# Minibinder mutations against a maleylpyruvate isomerase family enzyme

The target is a mycothiol-dependent enzyme of the maleylpyruvate isomerase family, from Actinomycetes.

Target sequence: MSLSVDDCTSAIARYSTALGDAARGNLDARVEHCPEWSVADLVHHVTDVHWFWRTIAAETLDAPPEDDSHPPRAEDDRLVNVFEAGAREIVDVLAGADQSAACWTWYPSQQDVAFITRHQVQEAMVHAWDAANAAGRPLDLEPRLAADSIDEFLTTSLAEEDDARSGDFPPFEATICLRATDTGDAWTLTDGGVPGSLVMIRGGTEGVPTLTAPAGDLLLWIYQRRDAVPGDVPADVVDRFRRLSGTD

Starting binder: MRPLDMEKTKKVFEEVLEENKDKHPGPEEFMYLGFNELYKRGLGPQTFEQFLEATKEFYKMLKVFYRKKN

Predicted complex (target, then binder):
């Protein structure tokens, strides 16, 4: 379950194109799952995200960029064009980068360009879906890309033992499975070593409550763009997953 | 070079979390805001090791913050 650099940069390009196409002529629409945002705000947000990460990757920064280099928001009649140019720039930077080069990321366990390259796939897909949804258009999330983005989320976002010791988190007290019907990927979620911690084990577990859906639907469910996916996981266990993954 | 004042660093980040929670920022945005606020106050890290130390603490704080909300 590993994407190549070319898989990642092609995905970023593809879904950035989809975002721009859905946003063009629709800037005033509301982004349903980010209701404080118009589509214009969404386009600007992803433009900023691309500036932020391409600057870190291109310069191999050991810190976030300084605020004085932050480009101003483009006028609405240029907004999509500036977004599309910024998307091409981050694709070129990531495609040409040494993926093992050390640089700052928000995830302490992976401080290199490869983290950025992988992380930008889900950023591009989910926000392209947001723009398409605001336009009333279907957008397919490529199953293999969605499965990797699920794996990334479950790697970086679950309550760890230190978190459980310092927070007021419910014990998970369950073992469940997430299963992507179209890729065959599965993840087992169970109690960590400390009550209130949660661990992910790659692979399915037979005989446990399971959420079962195409990878794209599971990804959207994780990122709260869908309220539910099919399965037999009790609601209280889903609630504890949400608490322990920071998605409630 | 001054040592990183972790107690003040954490306090600044707590303020950033509270002031910006309604915008629903992701981890990178919160940390961007946090480091910039530290620099405005003369508290910012000066070495890679200090940035990593602060990032580790911010990461822990974010995981707690996202889970305790509301």
């Amino acid at each position: 379950m590993s994407l190549s650099v070319d898989d990642c940069t092609s995905a970023i390009a593809r879904y950035s194109t989809a975002l721009g196409d859905a946003a063009r002529g629709n800037l005033d629409a509301r982004v349903e799952h980010c209701p404080e945002w118009s589509v214009a705000d969404l386009v600007h947000h992803v433009t900023d995200v691309h500036w932020f990460w391409r600057t870190i990757a291109a310069e191999t920064l050991d810190a976030p960029p300084e605020d004085d280099s932050h480009p101003p928001r483009a006028e609405d009649d240029r907004l999509v064009n500036v977004f599309e140019a910024g998307a091409r720039e981050i694709v070129d930077v990531l495609a040409g980068a040494d993926q093992s080069a050390a640089c700052w990321t928000w995830y302490p366990s992976q401080q290199d360009v490869a983290f950025i390259t992988r992380h930008q796939v889900q950023e591009a897909m989910v926000h392209a879906w947001d723009a398409a949804n605001a336009a009333g258009r279907p957008l397919d999330l490529e199953p293999r890309l969605a499965a990797d983005s699920i794996d990334e989320f479950l790697t970086t976002s679950l309550a760890e033992e230190d978190d459980a010791r310092s927070g007021d988190f419910p014990p998970f007290e369950a073992t469940i499975c997430l299963r992507a019907t179209d890729t065959g990927d599965a993840w087992t979620l169970t109690d960590g070593g400390v009550p209130g911690s949660l661990v992910m084990i790659r692979g399915g577990t037979e005989g446990v409550p399971t959420l079962t859906a195409p990878a794209g639907d599971l990804l959207l469910w994780i990122y709260q763009r869908r309220d539910a996916v099919p399965g037999d996981v009790p609601a209280d266990v889903v609630d504890r997953f949400r608490r322990l993954s920071g998605t409630d | 070079m001054r040592p990183l004042d972790m107690e003040k660093t954490k306090k600044v980040f707590e303020e950033v979390l509270e002031e910006n929670k309604d915008k629903h920022p992701g981890p990178e945005e919160f940390m961007y805001l946090g480091f910039n606020e530290l620099y405005k106050r003369g508290l910012g890290p000066q070495t890679f090791e200090q940035f990593l130390e602060a990032t580790k603490e911010f990461y822990k704080m974010l995981k707690v913050f996202y889970r305790k909300k509301n």

All structures and binding outcomes here are computed predictions, not measurements.

## Round 1: Y39R

Q: What happens when arginine replaces Tyr39 in the binder's second helix?

A: Predicted binding is much stronger. The tyrosine has no stable target contact, whereas arginine hydrogen-bonds to the backbone of target Pro64 and Pro65 and rests against Glu66. Its long, hydrogen-donating side chain probably suits this loop's carbonyls. Binder Asn36 and Glu28 also gain hydrogen bonds, while Arg67 loses some. Y39R is carried forward.

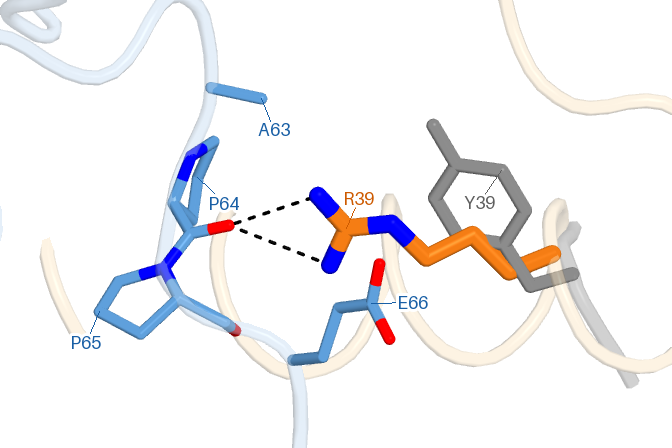
Y39R beside target Pro64, Pro65 and Glu66, with the old side chain gray, the new one orange and target residues blue. Throughout, dashed lines are the polar contacts of just the one model drawn; the description keeps to bonds found in a majority of the models.

## Round 2: F48G, L52F, R67K

Q: How do these third-helix mutations fare together?

A: The variant scores far below the best design so far. Before the change, binder Phe48 touches target Asp62 and Gln111, binder Leu52 touches target Pro108 and Gln111, and binder Arg67 forms a salt bridge with target Asp248. The variant cannot be placed reliably, so its contacts are unknown and no single mutation can be blamed.

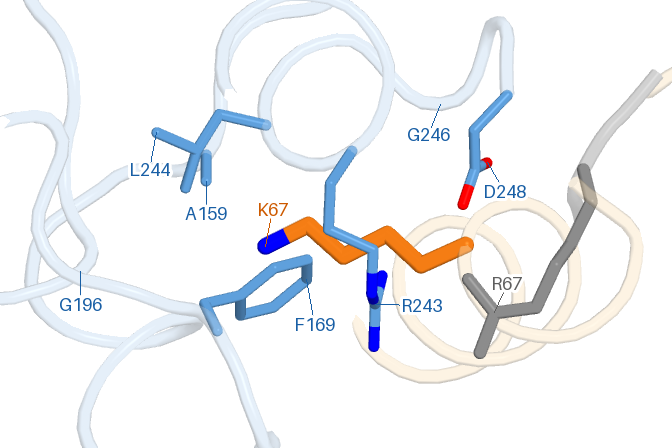
R67K overlaid on the earlier pose, near target Arg243 and Asp248.

## Round 3: F51L, K69F, N70H

Q: What follows from a smaller residue at third-helix position 51 and new rings in the binder's tail?

A: Predicted binding is much weaker. Leu51 keeps the phenylalanine's contacts with target Asp62 and Ala63. In the tail, position 69 loses target Tyr223, and position 70 moves from target Trp37 to Asp248. Binder Glu28 also loses its hydrogen bond to target Trp106. Any of these changes could contribute.

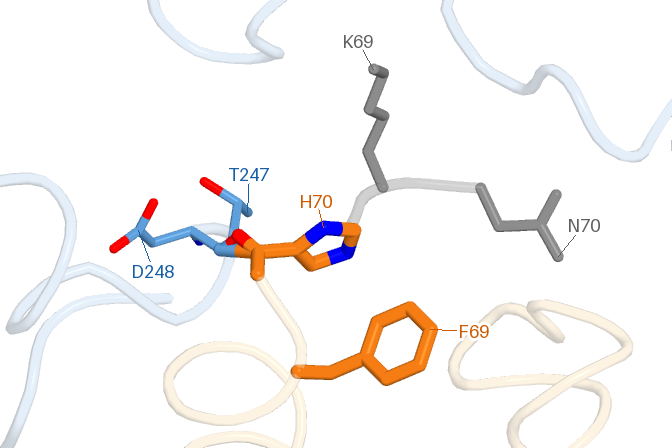
N70H and K69F near target Thr247 and Asp248, with the old binder overlaid on the new pose.

## Round 4: M31K, F48P, R67Q

Q: What do lysine in the second helix and proline and glutamine in the third do?

A: Together they are predicted to be very harmful, and no dependable binding arrangement emerges. Binder Met31 had nestled against target Trp104 and Trp106, where a charge may be costly to bury. Proline can also disturb a helix, and glutamine cannot reproduce binder Arg67's salt bridge.

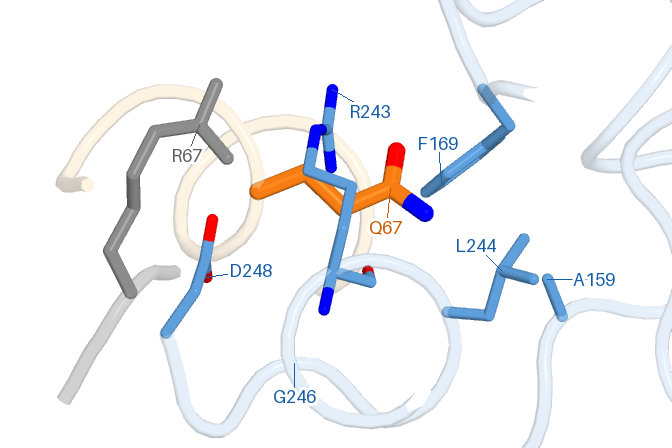
R67Q overlaid on the earlier pose, near target Phe169, Arg243 and Asp248.

## Round 5: F48P, L52E, K69R

Q: How does proline at 48 fare alongside glutamate at 52 and arginine in the tail?

A: Predicted binding is weaker, and the binder shifts. Its Pro48 only grazes target Asp62, its Glu52 gives up the leucine's packing against target Pro108 and Gln111, and position 69 leaves target Tyr223 to brush Asp248. Lost packing is a plausible cause, though the mutations' effects cannot be separated.

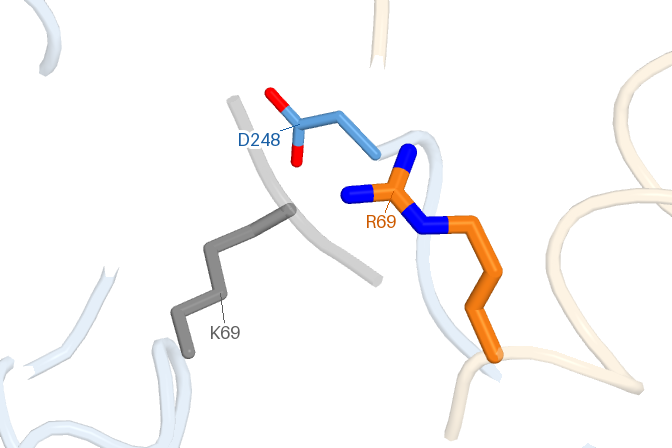
K69R near target Asp248, with the old binder overlaid on the new pose.

## Round 6: G26E

Q: What if Gly26, in the loop before the binder's second helix, becomes glutamate?

A: This scores far below the best design so far. The glycine has no lasting target contact and the variant has no trustworthy placement, so contacts do not explain the result. The loop may need glycine's flexibility in this particular sequence.

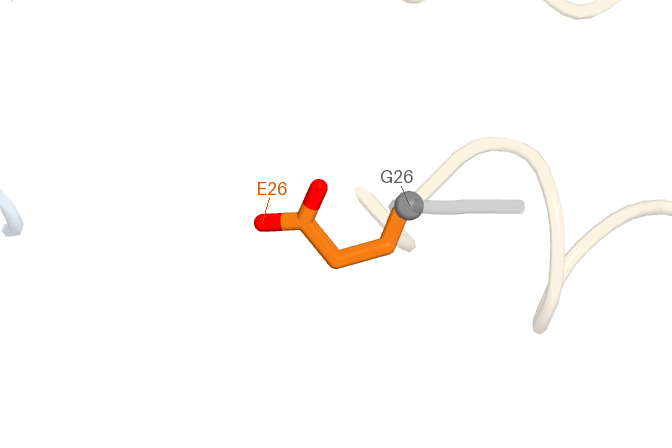
G26E overlaid on the earlier pose, with no target residue close enough to draw.

## Round 7: E28R, F51N, T55M

Q: What comes of a charge reversal in the second helix, combined with third-helix changes at 51 and 55?

A: The combination is predicted to be harmful. Binder Glu28 had hydrogen-bonded to target Trp53, Trp106 and His119; arginine instead pairs with target Asp48 in a shifted pose. Binder Met55 lacks threonine's hydrogen bond to target Trp104, and binder Asn51 loses target Ala63. The new salt bridge apparently cannot offset these losses.

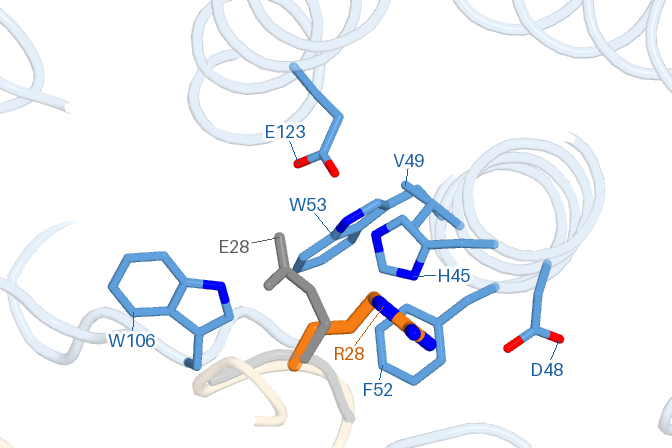
E28R among target Asp48, Phe52, Trp53 and Trp106.

## Round 8: T55W

Q: How does tryptophan do in place of Thr55, in the binder's third helix?

A: Predicted binding is much weaker, with no reliable model of the complex. Threonine fits against target Trp104 and Trp106 and hydrogen-bonds to the former. A bulky indole probably crowds this spot while removing a useful hydroxyl.

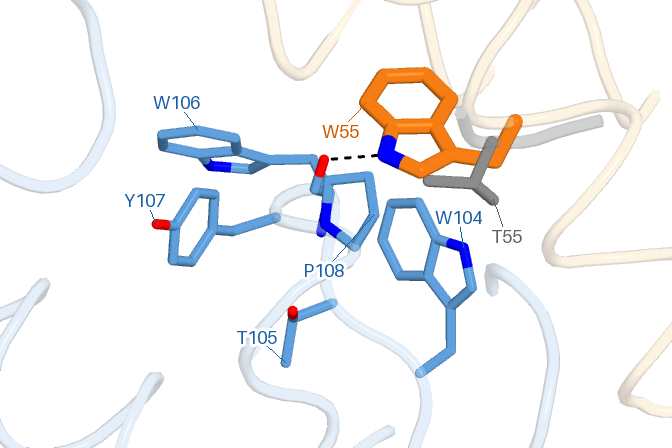
T55W beside target Trp104, Trp106 and Pro108.

## Round 9: F35Y, L52A, K56T

Q: What results from adding a hydroxyl in the second helix and shortening side chains in the third?

A: The set is predicted to be harmless, scoring about level with the best design so far, and is not kept. Binder Tyr35 retains target Pro64 and adds Trp104. Binder Ala52 loses the leucine's contacts, while Thr56 still meets target Pro108. Either Leu52 is dispensable or gains elsewhere balance its loss.

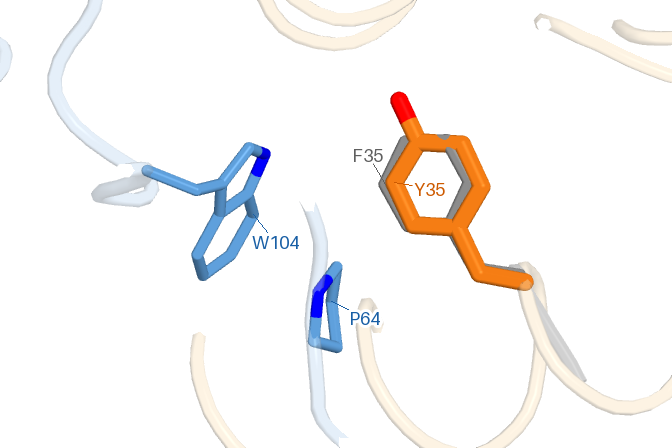
F35Y with target Pro64 and Trp104.

## Round 10: P27F, F48N, K69L

Q: What if the second helix, third helix and tail change at once?

A: The variant scores far below the best design so far and has no clear position on the target. It replaces binder Pro27, which lay against target Trp106, along with the side chains at 48 and 69 that met target Asp62, Gln111 and Tyr223. Which replacement matters most is unresolved.

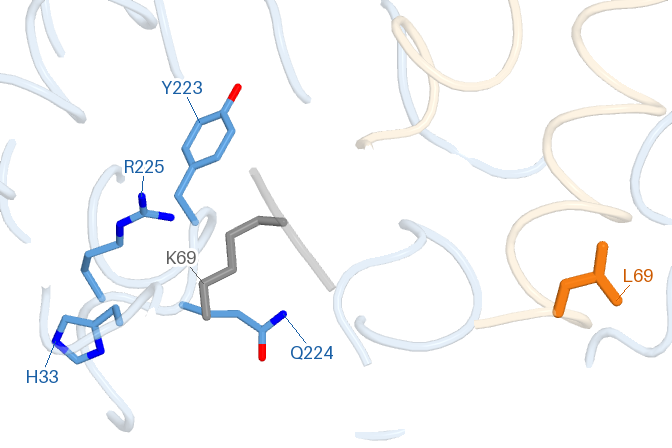
K69L overlaid on the earlier pose, near target His33 and Tyr223.

## Round 11: R67W

Q: What does tryptophan do in place of Arg67, late in the binder's third helix?

A: It is predicted to be very harmful, leaving the pose uncertain. Arginine forms a salt bridge with target Asp248 despite lying near the like-charged Arg243. A rigid, neutral ring may be a poor substitute for its flexible reach and positive charge.

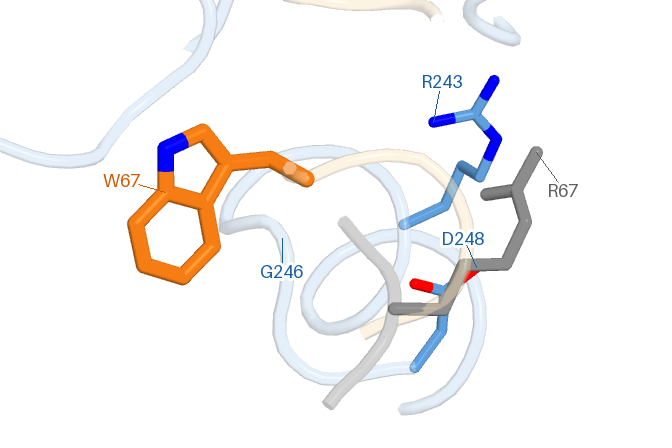
R67W overlaid on the earlier pose, near target Arg243, Gly246 and Asp248.

## Round 12: N36E

Q: How does the binder respond to glutamate at second-helix position 36?

A: Predicted binding is much weaker, and the new contacts cannot be assigned. Binder Asn36 hydrogen-bonds to the backbone of target Pro65 and Asp67. Glutamate lacks the amide's donor group and would bring negative charge toward target Glu66 and Asp67, a likely mismatch.

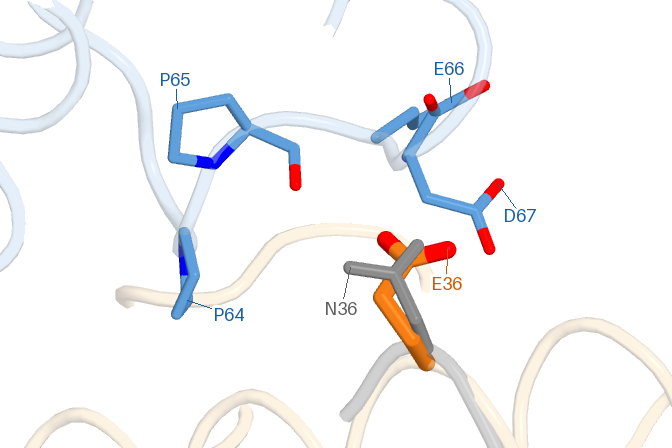
N36E overlaid on the earlier pose, beside target Pro65, Glu66 and Asp67.

## Round 13: N70E

Q: What if the binder's terminal Asn70 becomes glutamate?

A: The mutation is predicted to be very harmful, and no credible pose is found. Asparagine merely rests on target Trp37, which hardly explains so large an effect. Repulsion from nearby target Asp248 is one possibility.

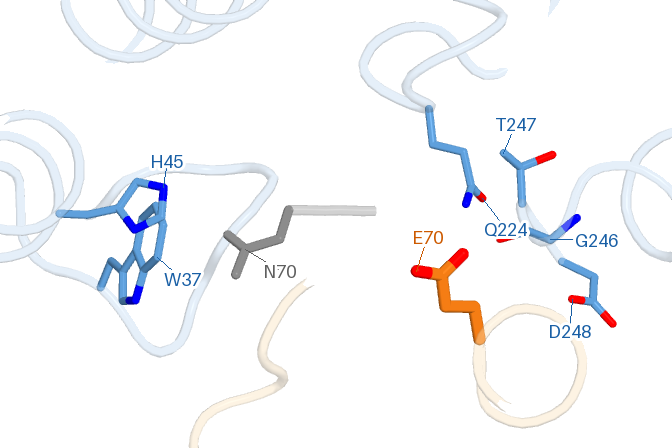
N70E overlaid on the earlier pose, near target Trp37, His45 and Asp248.

## Round 14: M31V, R39W, K69L

Q: How do these hydrophobic replacements in the second helix and tail fare?

A: They score far below the best design so far, with no settled placement. Tryptophan probably cannot match binder Arg39's backbone hydrogen bonds, valine may fall short of target Trp104 and Trp106, and leucine may alter the contact with target Tyr223. Their individual costs are unknown.

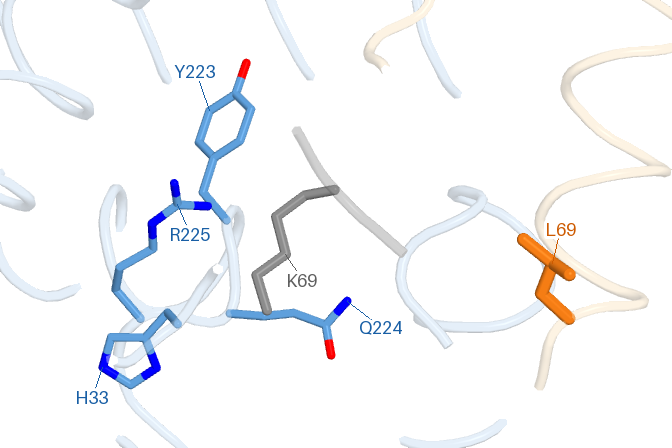
K69L overlaid on the earlier pose, near target Tyr223, Gln224 and Arg225.

## Round 15: K63S

Q: What happens when Lys63 in the binder's third helix becomes serine?

A: Predicted binding is much weaker, and the complex is poorly defined. Lysine forms a salt bridge with target Asp163 and hydrogen-bonds to the backbone of target Leu158. Serine is uncharged and presumably too short to reach this loop.

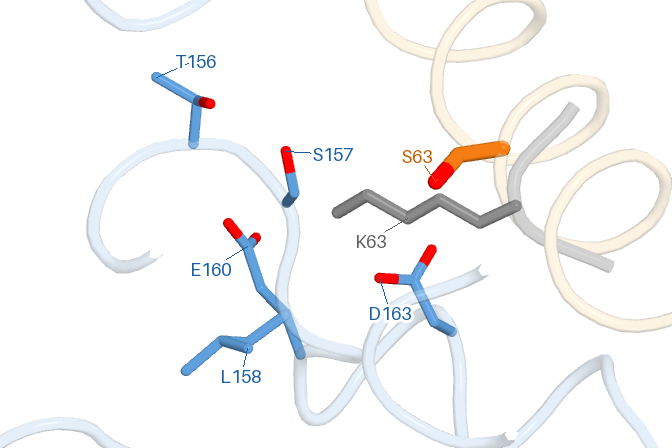
K63S overlaid on the earlier pose, near target Leu158, Glu160 and Asp163.

## Round 16: F51Y

Q: What does adding a hydroxyl to Phe51 in the binder's third helix do?

A: It is predicted to be helpful. The ring moves from target Asp62 and Ala63 to Ala63 and Pro64. Binder Phe48 gains target Trp104, and binder Val64 gains target Ser166 and Gly167, although binder Lys63 loses its backbone hydrogen bond and Arg67 its salt bridge. The hydroxyl shows no bond to the target, so the benefit may come from repacking. F51Y is carried forward with Y39R.

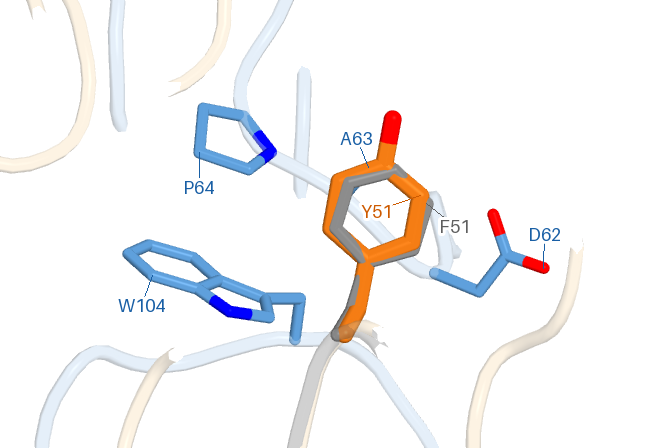
F51Y beside target Asp62, Ala63, Pro64 and Trp104.

## Round 17: P25L, G26E, Y51S

Q: How does G26E fare with leucine beside it in the loop and serine at position 51?

A: The variant scores above the best design so far. Binder Glu26 now hydrogen-bonds to target His45 and His127, despite nearby Glu123, where glycine made no stable contact. Binder Ser51 trades ring packing for a hydrogen bond to the backbone of target Asp62. Position 25 has no persistent contact before or after.

Since G26E alone is predicted to be very harmful in round 6, context seems decisive. Removing binder Pro25 might let the loop reorient, but no variant isolates that effect. All three mutations are kept.

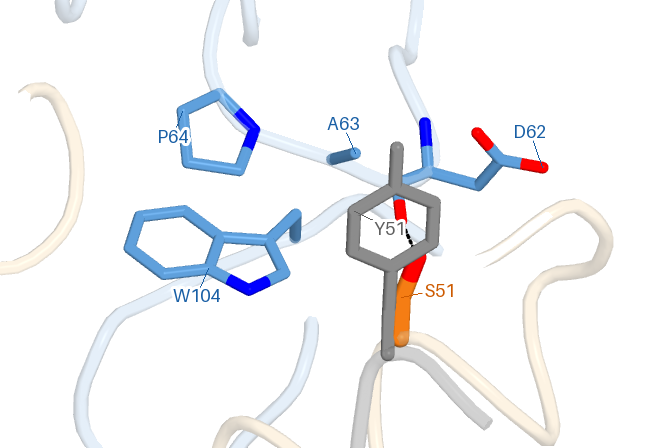
Y51S beside target Asp62, Ala63, Pro64 and Trp104.

## Round 18: E26D, P27K, E29Q

Q: What follows from these changes around the start of the second helix?

A: Predicted binding is about unchanged, and the mutations are not kept. Binder Asp26 keeps the hydrogen bond to target His45 but not His127. Binder Lys27 lies against target Trp106 as proline did, and binder Gln29 only skims target His45, to which Glu29 hydrogen-bonded. A regained bond from binder Glu28 to target His119 may help compensate.

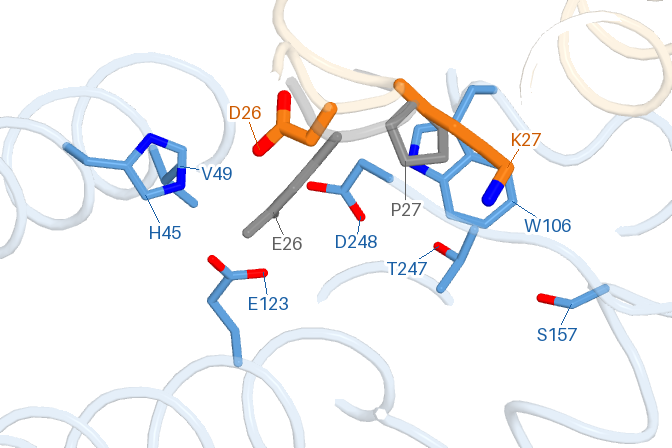
E26D and P27K near target His45, Trp106, Glu123 and Asp248.

## The resulting design

The best design overall comes from round 17. It carries P25L, G26E, Y39R and F51S relative to the start, and its predicted binding is much stronger.

Final binder: MRPLDMEKTKKVFEEVLEENKDKHLEPEEFMYLGFNELRKRGLGPQTFEQSLEATKEFYKMLKVFYRKKN

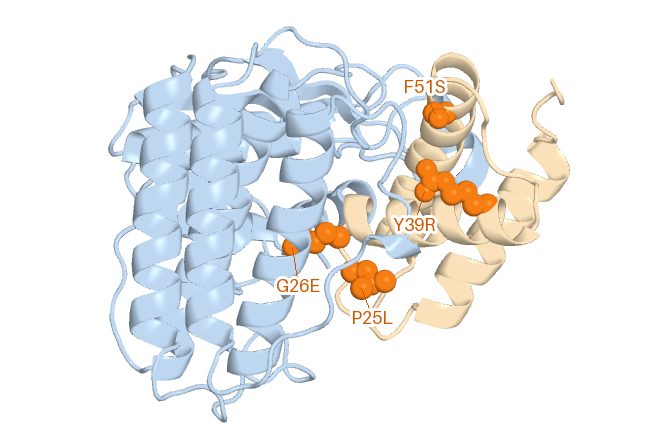
The final complex, with the target pale blue, the binder pale orange and side chains that differ from the start as orange spheres.

## What this target wants from a binder

The predictions favor close packing around target Trp104 and Trp106, supplied by the binder's nonpolar Met31, aromatic Phe35 and Tyr59, and small, hydrogen-bonding Thr55. Binder Glu28 hydrogen-bonds to target Trp53 and Trp106, and binder Tyr32 covers target Trp51 and Phe52. Of these binder positions, only 55 is tested alone.

Around that core, the predictions favor hydrogen-bond donors and positive charge facing the target's acidic loops. Binder Arg39 and Asn36 engage the target backbone from Pro64 to Asp67, while binder Lys63 and Arg67 pair with target Asp163 in the final model. Single mutations support each of these choices.

Other preferences depend on context. Binder position 51 accepts tyrosine or, with the loop mutations, serine. An acid at 26 reaches target His45, but is favored only in designs that also carry Leu25 and Ser51.

The predictions argue against tryptophan at binder position 55 or 67, glutamate at 36 or 70, and serine at 63. Every variant replacing binder Met31, Phe48 or Lys69 also scores lower, though always alongside other mutations, so keeping those residues is a more tentative preference.